This site poses a problem of mixed chemistry. Its mostly helical surface sets nonpolar side chains among acids, lysines and amides, so a binder has to cover greasy patches without stranding polar groups away from water. The target is a DUF7660 domain-containing protein from Bacillota, possibly just one domain of it, and the binder is an antibody Fv.

Target sequence: MDWYEIIENVSNKQQFLDFVNLLSADFKKNRDEWENKSIDEFLLGIEGWVESMEGFFENSGLETPQNIDWNFLSMMLYVGKIYE

Starting design: VH: QVQLVQSGAEVKKPGASVKVSCKAFGLTFTFYNIHWVRQAPGQGLEWVGWIDPGSGETNYAQKFQGRVTMTRDTSISTAYMELSRLRSDDTAVYYCARDIIHVDILDIWGQGTMVTVSS VL: DIQMTQSPSSVSASVGDRVTIACRASESIDDDLNWYQQRPGKAPQLLIYAADLLQSGVPSRFSGSGSGTDFTLTINSLQPEDFATYYCQQGYDTPLTFGGGTKLEIK

Predicted starting complex, target first:
């Protein structure tokens, strides 16, 4: 599963609901692949990424979003899985 | 409400073809693989294959290779299964089912389509 | 192909009973085993995936266990709506294969 490709295609409520469904099932089935396995670790991962996200967007040739959309929400949840 | 709605029952002669449709509601069609599974009257479940609606990639059970074609129309969130050169032992209910995270777990099923093949 | 052997083929039980259904794979499938319930005239419904994980909305009286080749579905305190046919399915390798089913009937 290519998570960044899926996230790229999340632009509305229904797609976001499906994204959360996929991420929830991934935690249950593939827990060992998660860097952050507790609620506390997950939230700290999100905090850490948001704190430094300007670098992520600059490296991608993009401006840091000024408004939160469905795509950004999906990315934020995904980094909760992987960002330590 | 998440659901898969299939086309109606079909009666066919041996040697004909049948095309069954599966329309998705309340889900993002391209995020999930769609599997087809059949059940002959009074019998168990038999896997036919899957399609990835995003790419159009397919995987068929060897038993059906050469007789089955799975397609989709992403604009109407609909998957199709066509089975050709029908014979009496193809008489079955044909189900479509959603694969939750591309790991062969079928969490949502259509209501089934009865296909009867008789002389 | 991976063969799935289910036992018993049928069982007769009463409301409130505890029922155990076995499923054996012809080779190791790790925990890639799913359980489905099928009521007469209806499509199958997912109960358990990855051997022991309950699908959302499935009552806690259903449980699964096992890994490798030997798996068990247990229904504690059987209810009237539980009289159905149960299938196991391996998701380890294609073609996906199902057990022959276990018909659970009211005594």
């Amino acid at each position: 599963m290519d998570w960044y490709e899926i996230i790229e295609n999340v632009s509305n409520k229904q797609q976001f609901l499906d994204f959360v469904n996929l991420l929830s099932a991934d935690f249950k089935k593939n827990r060992d692949e998660w860097e952050n396995k507790s609620i506390d670790e997950f939230l700290l991962g999100i905090e850490g990424w948001v704190e430094s996200m300007e670098g992520f967007f600059e490296n991608s040739g993009l401006e840091t979003p000024q408004n939160i959309d469905w795509n950004f929400l999906s990315m934020m949840l995904y980094v909760g899985k992987i960002y330590e | 409400q998440v659901q898969l709605v299939q086309s109606g029952a079909e009666v066919k002669k041996p040697g004909a073809s049948v095309k069954v449709s599966c329309k998705a509601f309340g889900l993002t069609f391209t995020f999930y693989n769609i599997h087809w599974v059949r059940q002959a009257p009074g019998q168990g479940l038999e896997w036919v294959g899957w399609i990835d609606p995003g790419s159009g990639e397919t995987n068929y059970a060897q038993k059906f290779q050469g007789r089955v074609t799975m397609t989709r129309d992403t604009s109407i969130s609909t998957a199709y299964m066509e089975l050709s050169r029908l014979r009496s032992d193809d008489t079955a209910v044909y189900y479509c089912a959603r694969d939750i995270i591309h790991v062969d777990i079928l969490d949502i099923w259509g209501q089934g389509t009865m296909v009867t093949v008789s002389s | 192909d991976i063969q799935m052997t289910q036992s018993p083929s049928s069982v007769s039980a009463s409301v409130g009973d505890r029922v155990t259904i076995a499923c054996r794979a012809s080779e190791s499938i790790d925990d890639d085993l799913n359980w489905y319930q099928q009521r007469p005239g209806k499509a199958p419904q997912l109960l358990i995936y990855a051997a022991d994980l309950l699908q959302s909305g499935v009552p806690s009286r259903f449980s699964g266990s096992g890994s490798g080749t030997d798996f068990t579905l247990t229904i504690n305190s059987l209810q009237p709506e539980d009289f159905a046919t149960y299938y196991c399915q391996q998701g380890y390798d294609t073609p996906l294969t199902f057990g022959g089913g276990t018909k659970l009937e009211i005594k």

Residues are numbered sequentially along each chain, not by an antibody scheme. Every structure and every change in binding described here is computed rather than measured.

## Step 1: heavy-chain Phe31

Heavy-chain Phe31 to Arg replaces a CDR-H1 ring that lies against the target's Ile6, Asn9, Val10, Gln15, Asp18 and Leu22. The predicted verdict is greatly reduced binding. The variant cannot be placed reliably on the target, so its contacts are unknown. A charged side chain probably suits the nonpolar part of this patch poorly.

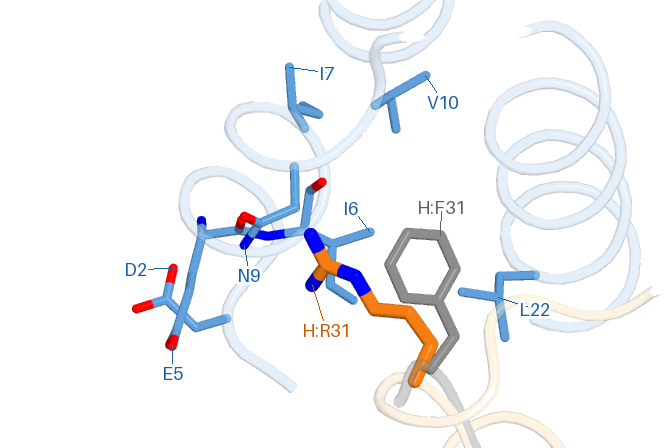
Heavy-chain Phe31 (gray) to Arg (orange), laid onto the earlier pose, with target residues including Ile6, Val10 and Leu22 in blue. In every panel, a dashed line is a polar contact in that particular model; the text follows the consensus of the predictions, so the two can differ.

## Step 2: heavy-chain Tyr32

Heavy-chain Tyr32 to Arg alters a CDR-H1 residue that hydrogen-bonds to the target's Asp18 and Asn21 and rests against Asp18 and Leu22. Set against the best design so far, the variant's modelled affinity comes out far behind. No dependable bound structure emerges. Arginine could in principle pair with an aspartate, but likely cannot reproduce tyrosine's combination of ring and hydroxyl.

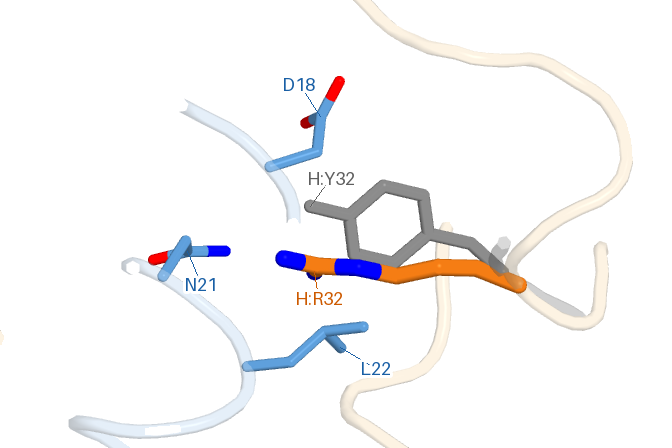
Heavy-chain Tyr32 to Arg, laid onto the earlier pose beside target Asp18, Asn21 and Leu22.

## Step 3: heavy-chain Gly26 and Tyr32

Heavy-chain Gly26 to Thr comes with heavy-chain Tyr32 to Ala. The glycine, also in CDR-H1, makes a backbone hydrogen bond to target Gln14, while the tyrosine meets Asp18, Asn21 and Leu22. With both tried, binding drops steeply, per model, and the bound arrangement is uncertain. Losing the ring is a plausible cause, but neither replacement is tested alone.

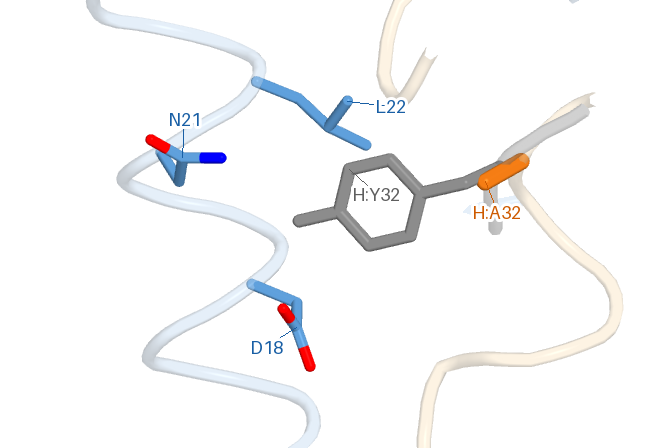
Heavy-chain Tyr32 to Ala, superimposed on the earlier pose with target Asp18, Asn21 and Leu22.

## Step 4: light-chain Ala50

Light-chain Ala50 to Lys lengthens a small CDR-L2 residue that sits against target Lys29. The variant's predicted affinity decreases sharply. Its contacts cannot be read with confidence, though crowding and repulsion between the two lysines are both reasonable explanations.

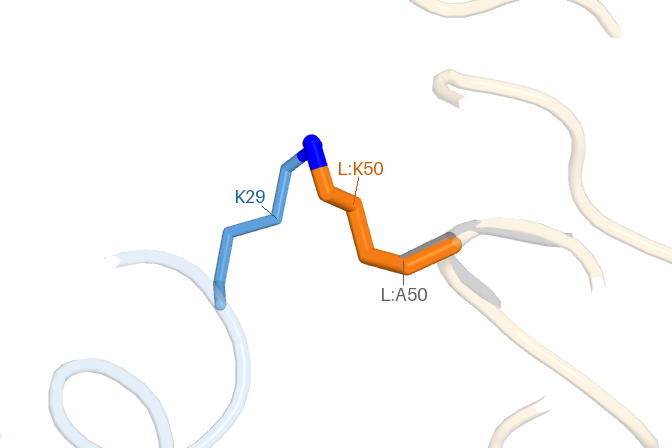
Light-chain Ala50 to Lys, laid onto the earlier pose beside target Lys29.

## Step 5: heavy-chain Thr28

Heavy-chain Thr28 to Asn changes a CDR-H1 residue that touches target Gln15 and Asp18, holding the latter through backbone and side-chain hydrogen bonds. The takeaway is that computed binding deteriorates severely. No trustworthy placement is found. Asparagine is also polar, but its amide reaches farther than threonine's hydroxyl and may miss the geometry that Asp18 requires.

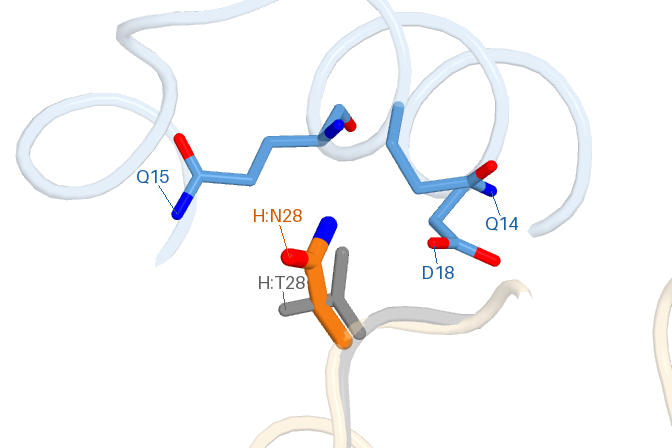
Heavy-chain Thr28 to Asn, overlaid on the earlier pose with target Gln14, Gln15 and Asp18.

## Step 6: heavy-chain Gly26 and light-chain Leu53

Heavy-chain Gly26 to Glu is paired with light-chain Leu53 to Asp in CDR-L2. The glycine backbone bonds to target Gln14, and the leucine leans on target Lys28. The modelled verdict is much weaker binding, with no clear bound orientation. The heavy-chain loop may need glycine's flexibility, or the leucine's packing may be missed; the two effects cannot be separated.

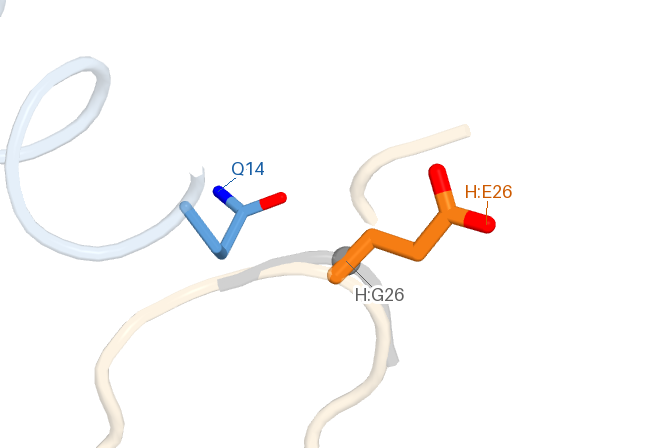
Heavy-chain Gly26 to Glu beside target Gln14.

## Step 7: heavy-chain Ile101

Heavy-chain Ile101 to Pro replaces a CDR-H3 residue in contact with target Met1, Leu22, Ala25 and Lys29. Against the best design so far, still the starting one, predicted affinity comes out ahead, and the proline is carried forward.

Pro101 itself only grazes Leu22, but its neighbours gain contacts. Heavy-chain His102 makes a backbone hydrogen bond to target Asn30, and heavy-chain Val103 makes one to Lys29 while resting on Ala25. Light-chain Asp31 loses its salt bridge to Lys29. Proline restricts the backbone and probably favors a loop shape whose gains outweigh these losses.

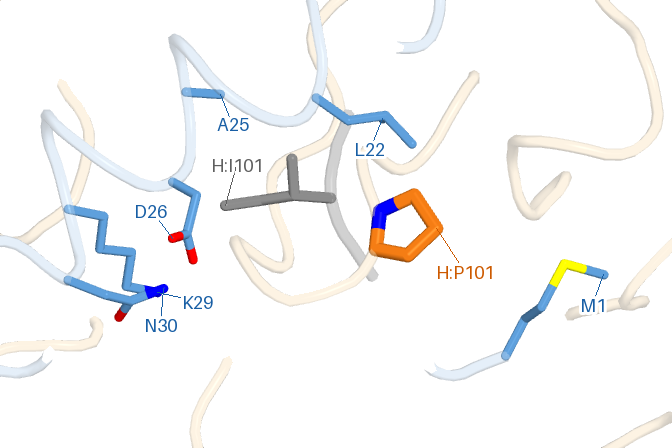
Heavy-chain Ile101 to Pro among target Met1, Leu22, Ala25, Asp26, Lys29 and Asn30.

## Step 8: heavy-chain Phe31

Heavy-chain Phe31 to Asp puts a short acid where the ring covers target Ile6, Val10 and Leu22. Binding falls heavily, per model, and the complex is too uncertain to interpret. Aspartate likely leaves the patch uncovered while bringing negative charge near target Asp18.

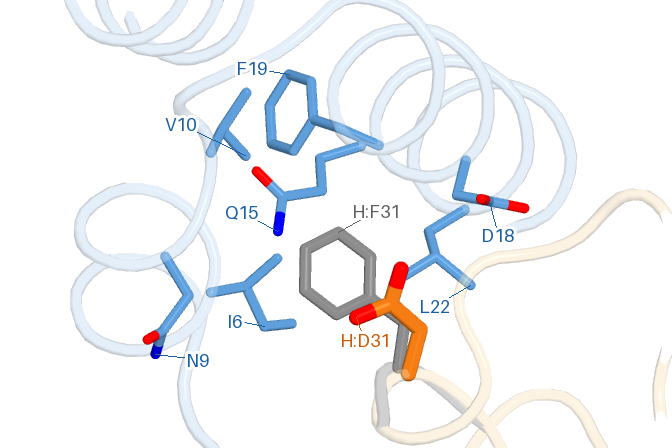
Heavy-chain Phe31 to Asp, laid onto the earlier pose near target Ile6, Val10, Asp18 and Leu22.

## Step 9: heavy-chain Tyr32

Heavy-chain Tyr32 to Met replaces the partner of target Asp18, Asn21 and Leu22 with a flexible nonpolar chain. The variant's expected affinity decreases greatly. No reliable contacts can be assigned, but methionine has neither ring nor hydroxyl, which suggests that greasy bulk alone is insufficient here.

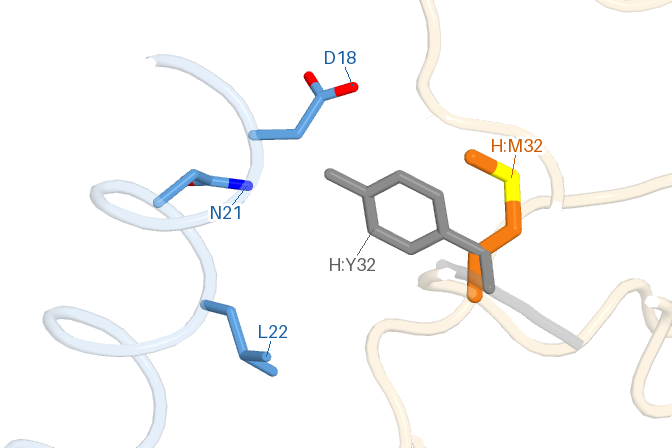
Heavy-chain Tyr32 to Met beside target Asp18, Asn21 and Leu22.

## Step 10: heavy-chain Phe31

Heavy-chain Phe31 to His offers a different aromatic ring to the patch around target Ile6, Val10 and Leu22. The takeaway from the prediction is that binding deteriorates sharply. The binder's position is unresolved. Histidine is smaller and more polar, so, as with arginine and aspartate, lost hydrophobic coverage is the likely cause.

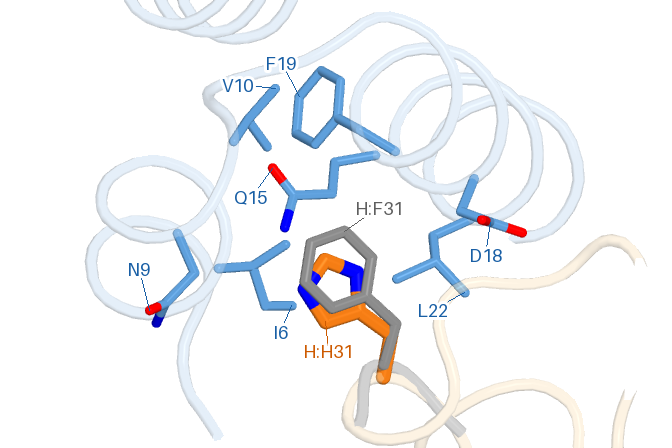
Heavy-chain Phe31 to His, overlaid on the earlier pose near target Ile6, Val10, Phe19 and Leu22.

## Step 11: heavy-chain Leu27 and light-chain Asp32

Heavy-chain Leu27 to Gln in CDR-H1 accompanies light-chain Asp32 to Glu in CDR-L1. The leucine brushes target Gln14 and Asp18, and the aspartate forms a salt bridge with target Lys29. The computed verdict is reduced binding.

Gln27 keeps the same faint contacts, Glu32 keeps the bridge and also lies against Lys29, and light-chain Leu53 picks up contact with target Lys28. These contacts do not explain the decline, and either replacement could be responsible.

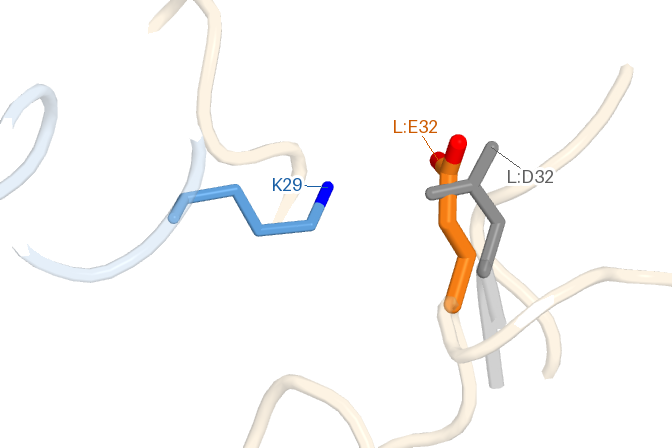
Light-chain Asp32 to Glu beside target Lys29.

## Step 12: heavy-chain Arg98

Heavy-chain Arg98 to Leu changes a residue at the base of CDR-H3 that only just reaches target Asn21. Set against the best design so far, modelled affinity comes out far behind. No credible docking results. So faint a contact hardly explains the loss; the arginine may instead support the loop's shape.

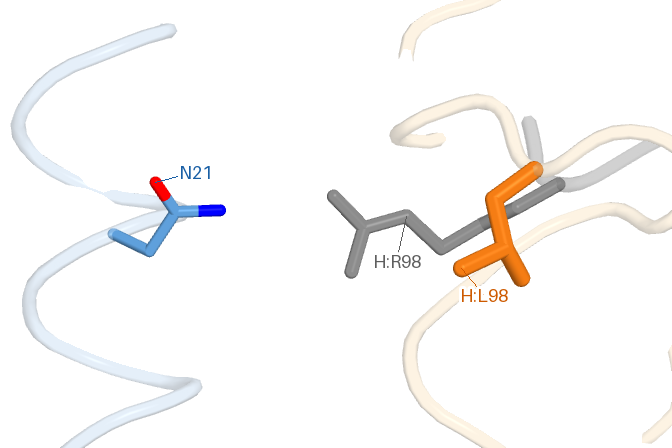
Heavy-chain Arg98 to Leu near target Asn21.

## Step 13: heavy-chain Gly54 and His102

Heavy-chain Gly54 to Lys in CDR-H2 comes with heavy-chain His102 to Thr in CDR-H3. The glycine has no lasting target contact. The histidine touches target Trp3, hydrogen-bonds to the backbone of Met1, and bonds through its own backbone to Asn30. With both tried, binding rises, per model, and both are carried forward.

Lys54 lies against target Glu5 and forms a salt bridge with it. Thr102 rests on Met1 and keeps the Asn30 bond, while light-chain Leu53 gains contact with target Lys28. The new charge pair is a plausible contributor, but its share is not isolated.

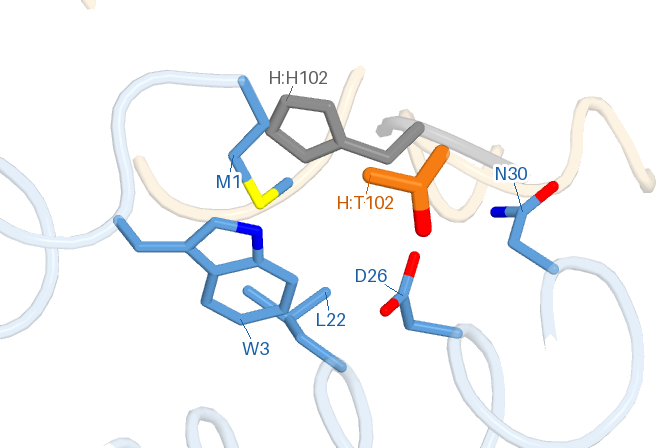
Heavy-chain His102 to Thr among target Met1, Trp3, Leu22, Asp26 and Asn30.

## Step 14: heavy-chain Pro101

Heavy-chain Pro101 to Leu replaces the proline, which now sits against target Met1. The variant's predicted affinity decreases, so proline stays.

Leu101 reaches target Met1, Trp3, Leu22, Ala25 and Asp26. However, heavy-chain Thr102 loses Met1 and its bond to Asn30, and heavy-chain Val103 leaves Ala25. As with isoleucine, broader contact at this position seems to come at the expense of the rest of the loop.

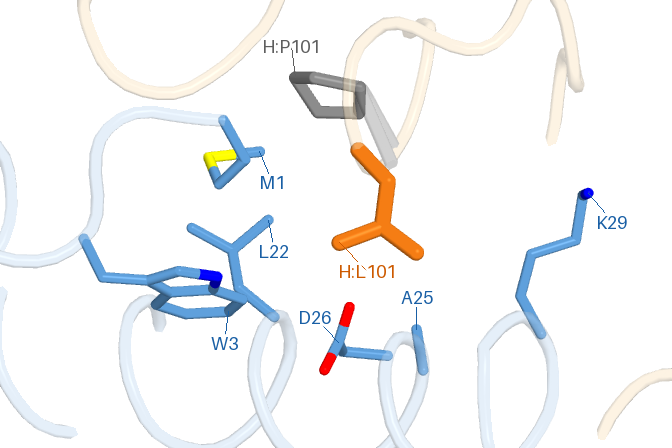
Heavy-chain Pro101 to Leu among target Met1, Trp3, Leu22, Ala25, Asp26 and Lys29.

## Step 15: light-chain Leu96

Light-chain Leu96 to Trp enlarges a CDR-L3 residue with no consistent target contact. The takeaway is that modelled binding improves, and the replacement is kept. Tryptophan makes no regular contact either, so the interface offers no direct explanation. It might brace the loops where the two chains meet.

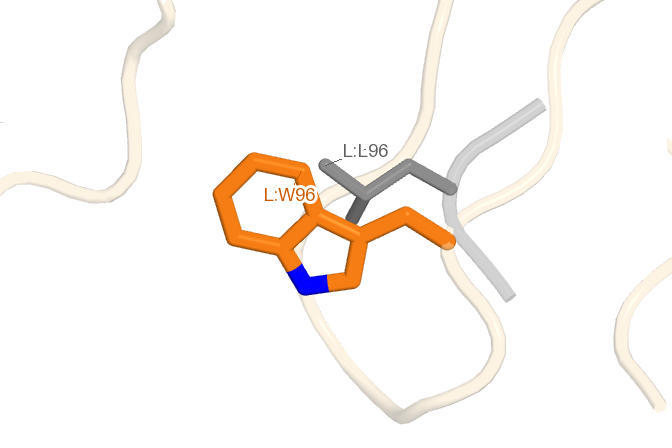
Light-chain Leu96 to Trp, with no target residue close enough to be drawn.

## Step 16: heavy-chain Leu27 and Phe31

Heavy-chain Leu27 to Tyr joins heavy-chain Phe31 to Asp. The leucine skims target Gln14 and Asp18, while the phenylalanine's patch now includes target Phe19. The predicted verdict is greatly reduced binding, without a well-defined complex. The aspartate alone has a similarly large effect in step 8 and probably suffices here, leaving the tyrosine's effect unknown.

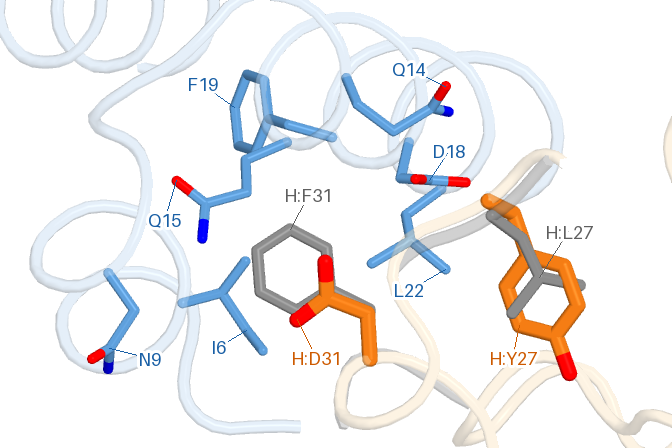
Heavy-chain Phe31 to Asp and Leu27 to Tyr, laid onto the earlier pose near target Ile6, Gln14, Asp18, Phe19 and Leu22.

## The resulting design

The overall best is the design from step 15, carrying heavy-chain Gly54 to Lys, Ile101 to Pro and His102 to Thr, with light-chain Leu96 to Trp. Its predicted binding is far better than the starting design's, and its interface is modelled with moderate confidence.

Final design: VH: QVQLVQSGAEVKKPGASVKVSCKAFGLTFTFYNIHWVRQAPGQGLEWVGWIDPKSGETNYAQKFQGRVTMTRDTSISTAYMELSRLRSDDTAVYYCARDIPTVDILDIWGQGTMVTVSS VL: DIQMTQSPSSVSASVGDRVTIACRASESIDDDLNWYQQRPGKAPQLLIYAADLLQSGVPSRFSGSGSGTDFTLTINSLQPEDFATYYCQQGYDTPWTFGGGTKLEIK

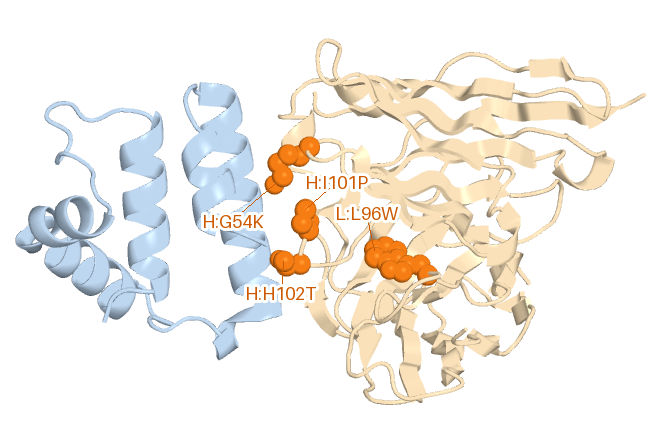
The whole final complex, with the target pale blue, the binder pale orange and side chains that differ from the start as orange spheres.

The predictions favor an intact heavy-chain CDR-H1: a hydrophobic ring at Phe31 over target Ile6, Val10, Phe19 and Leu22, a ring and hydroxyl at Tyr32 for Asp18 and Asn21, and a short hydroxyl side chain at Thr28 for Asp18. Heavy-chain Gly26 bonds to target Gln14, though it is never varied alone. In CDR-H3 they favor keeping Arg98 and placing proline at 101, with Ile100, Thr102 and Val103 covering target Met1, Ala25 and Lys29. That lysine is best met by small light-chain Ala50 and acidic Asp32. Heavy-chain Lys54, facing target Glu5, is favored together with Thr102, and light-chain Trp96 appears to help indirectly.

The same predictions argue against polar or charged residues at heavy-chain 31, losing the tyrosine at heavy-chain 32, a long positive side chain facing target Lys29, and bulk at heavy-chain 101 that costs its neighbours their contacts.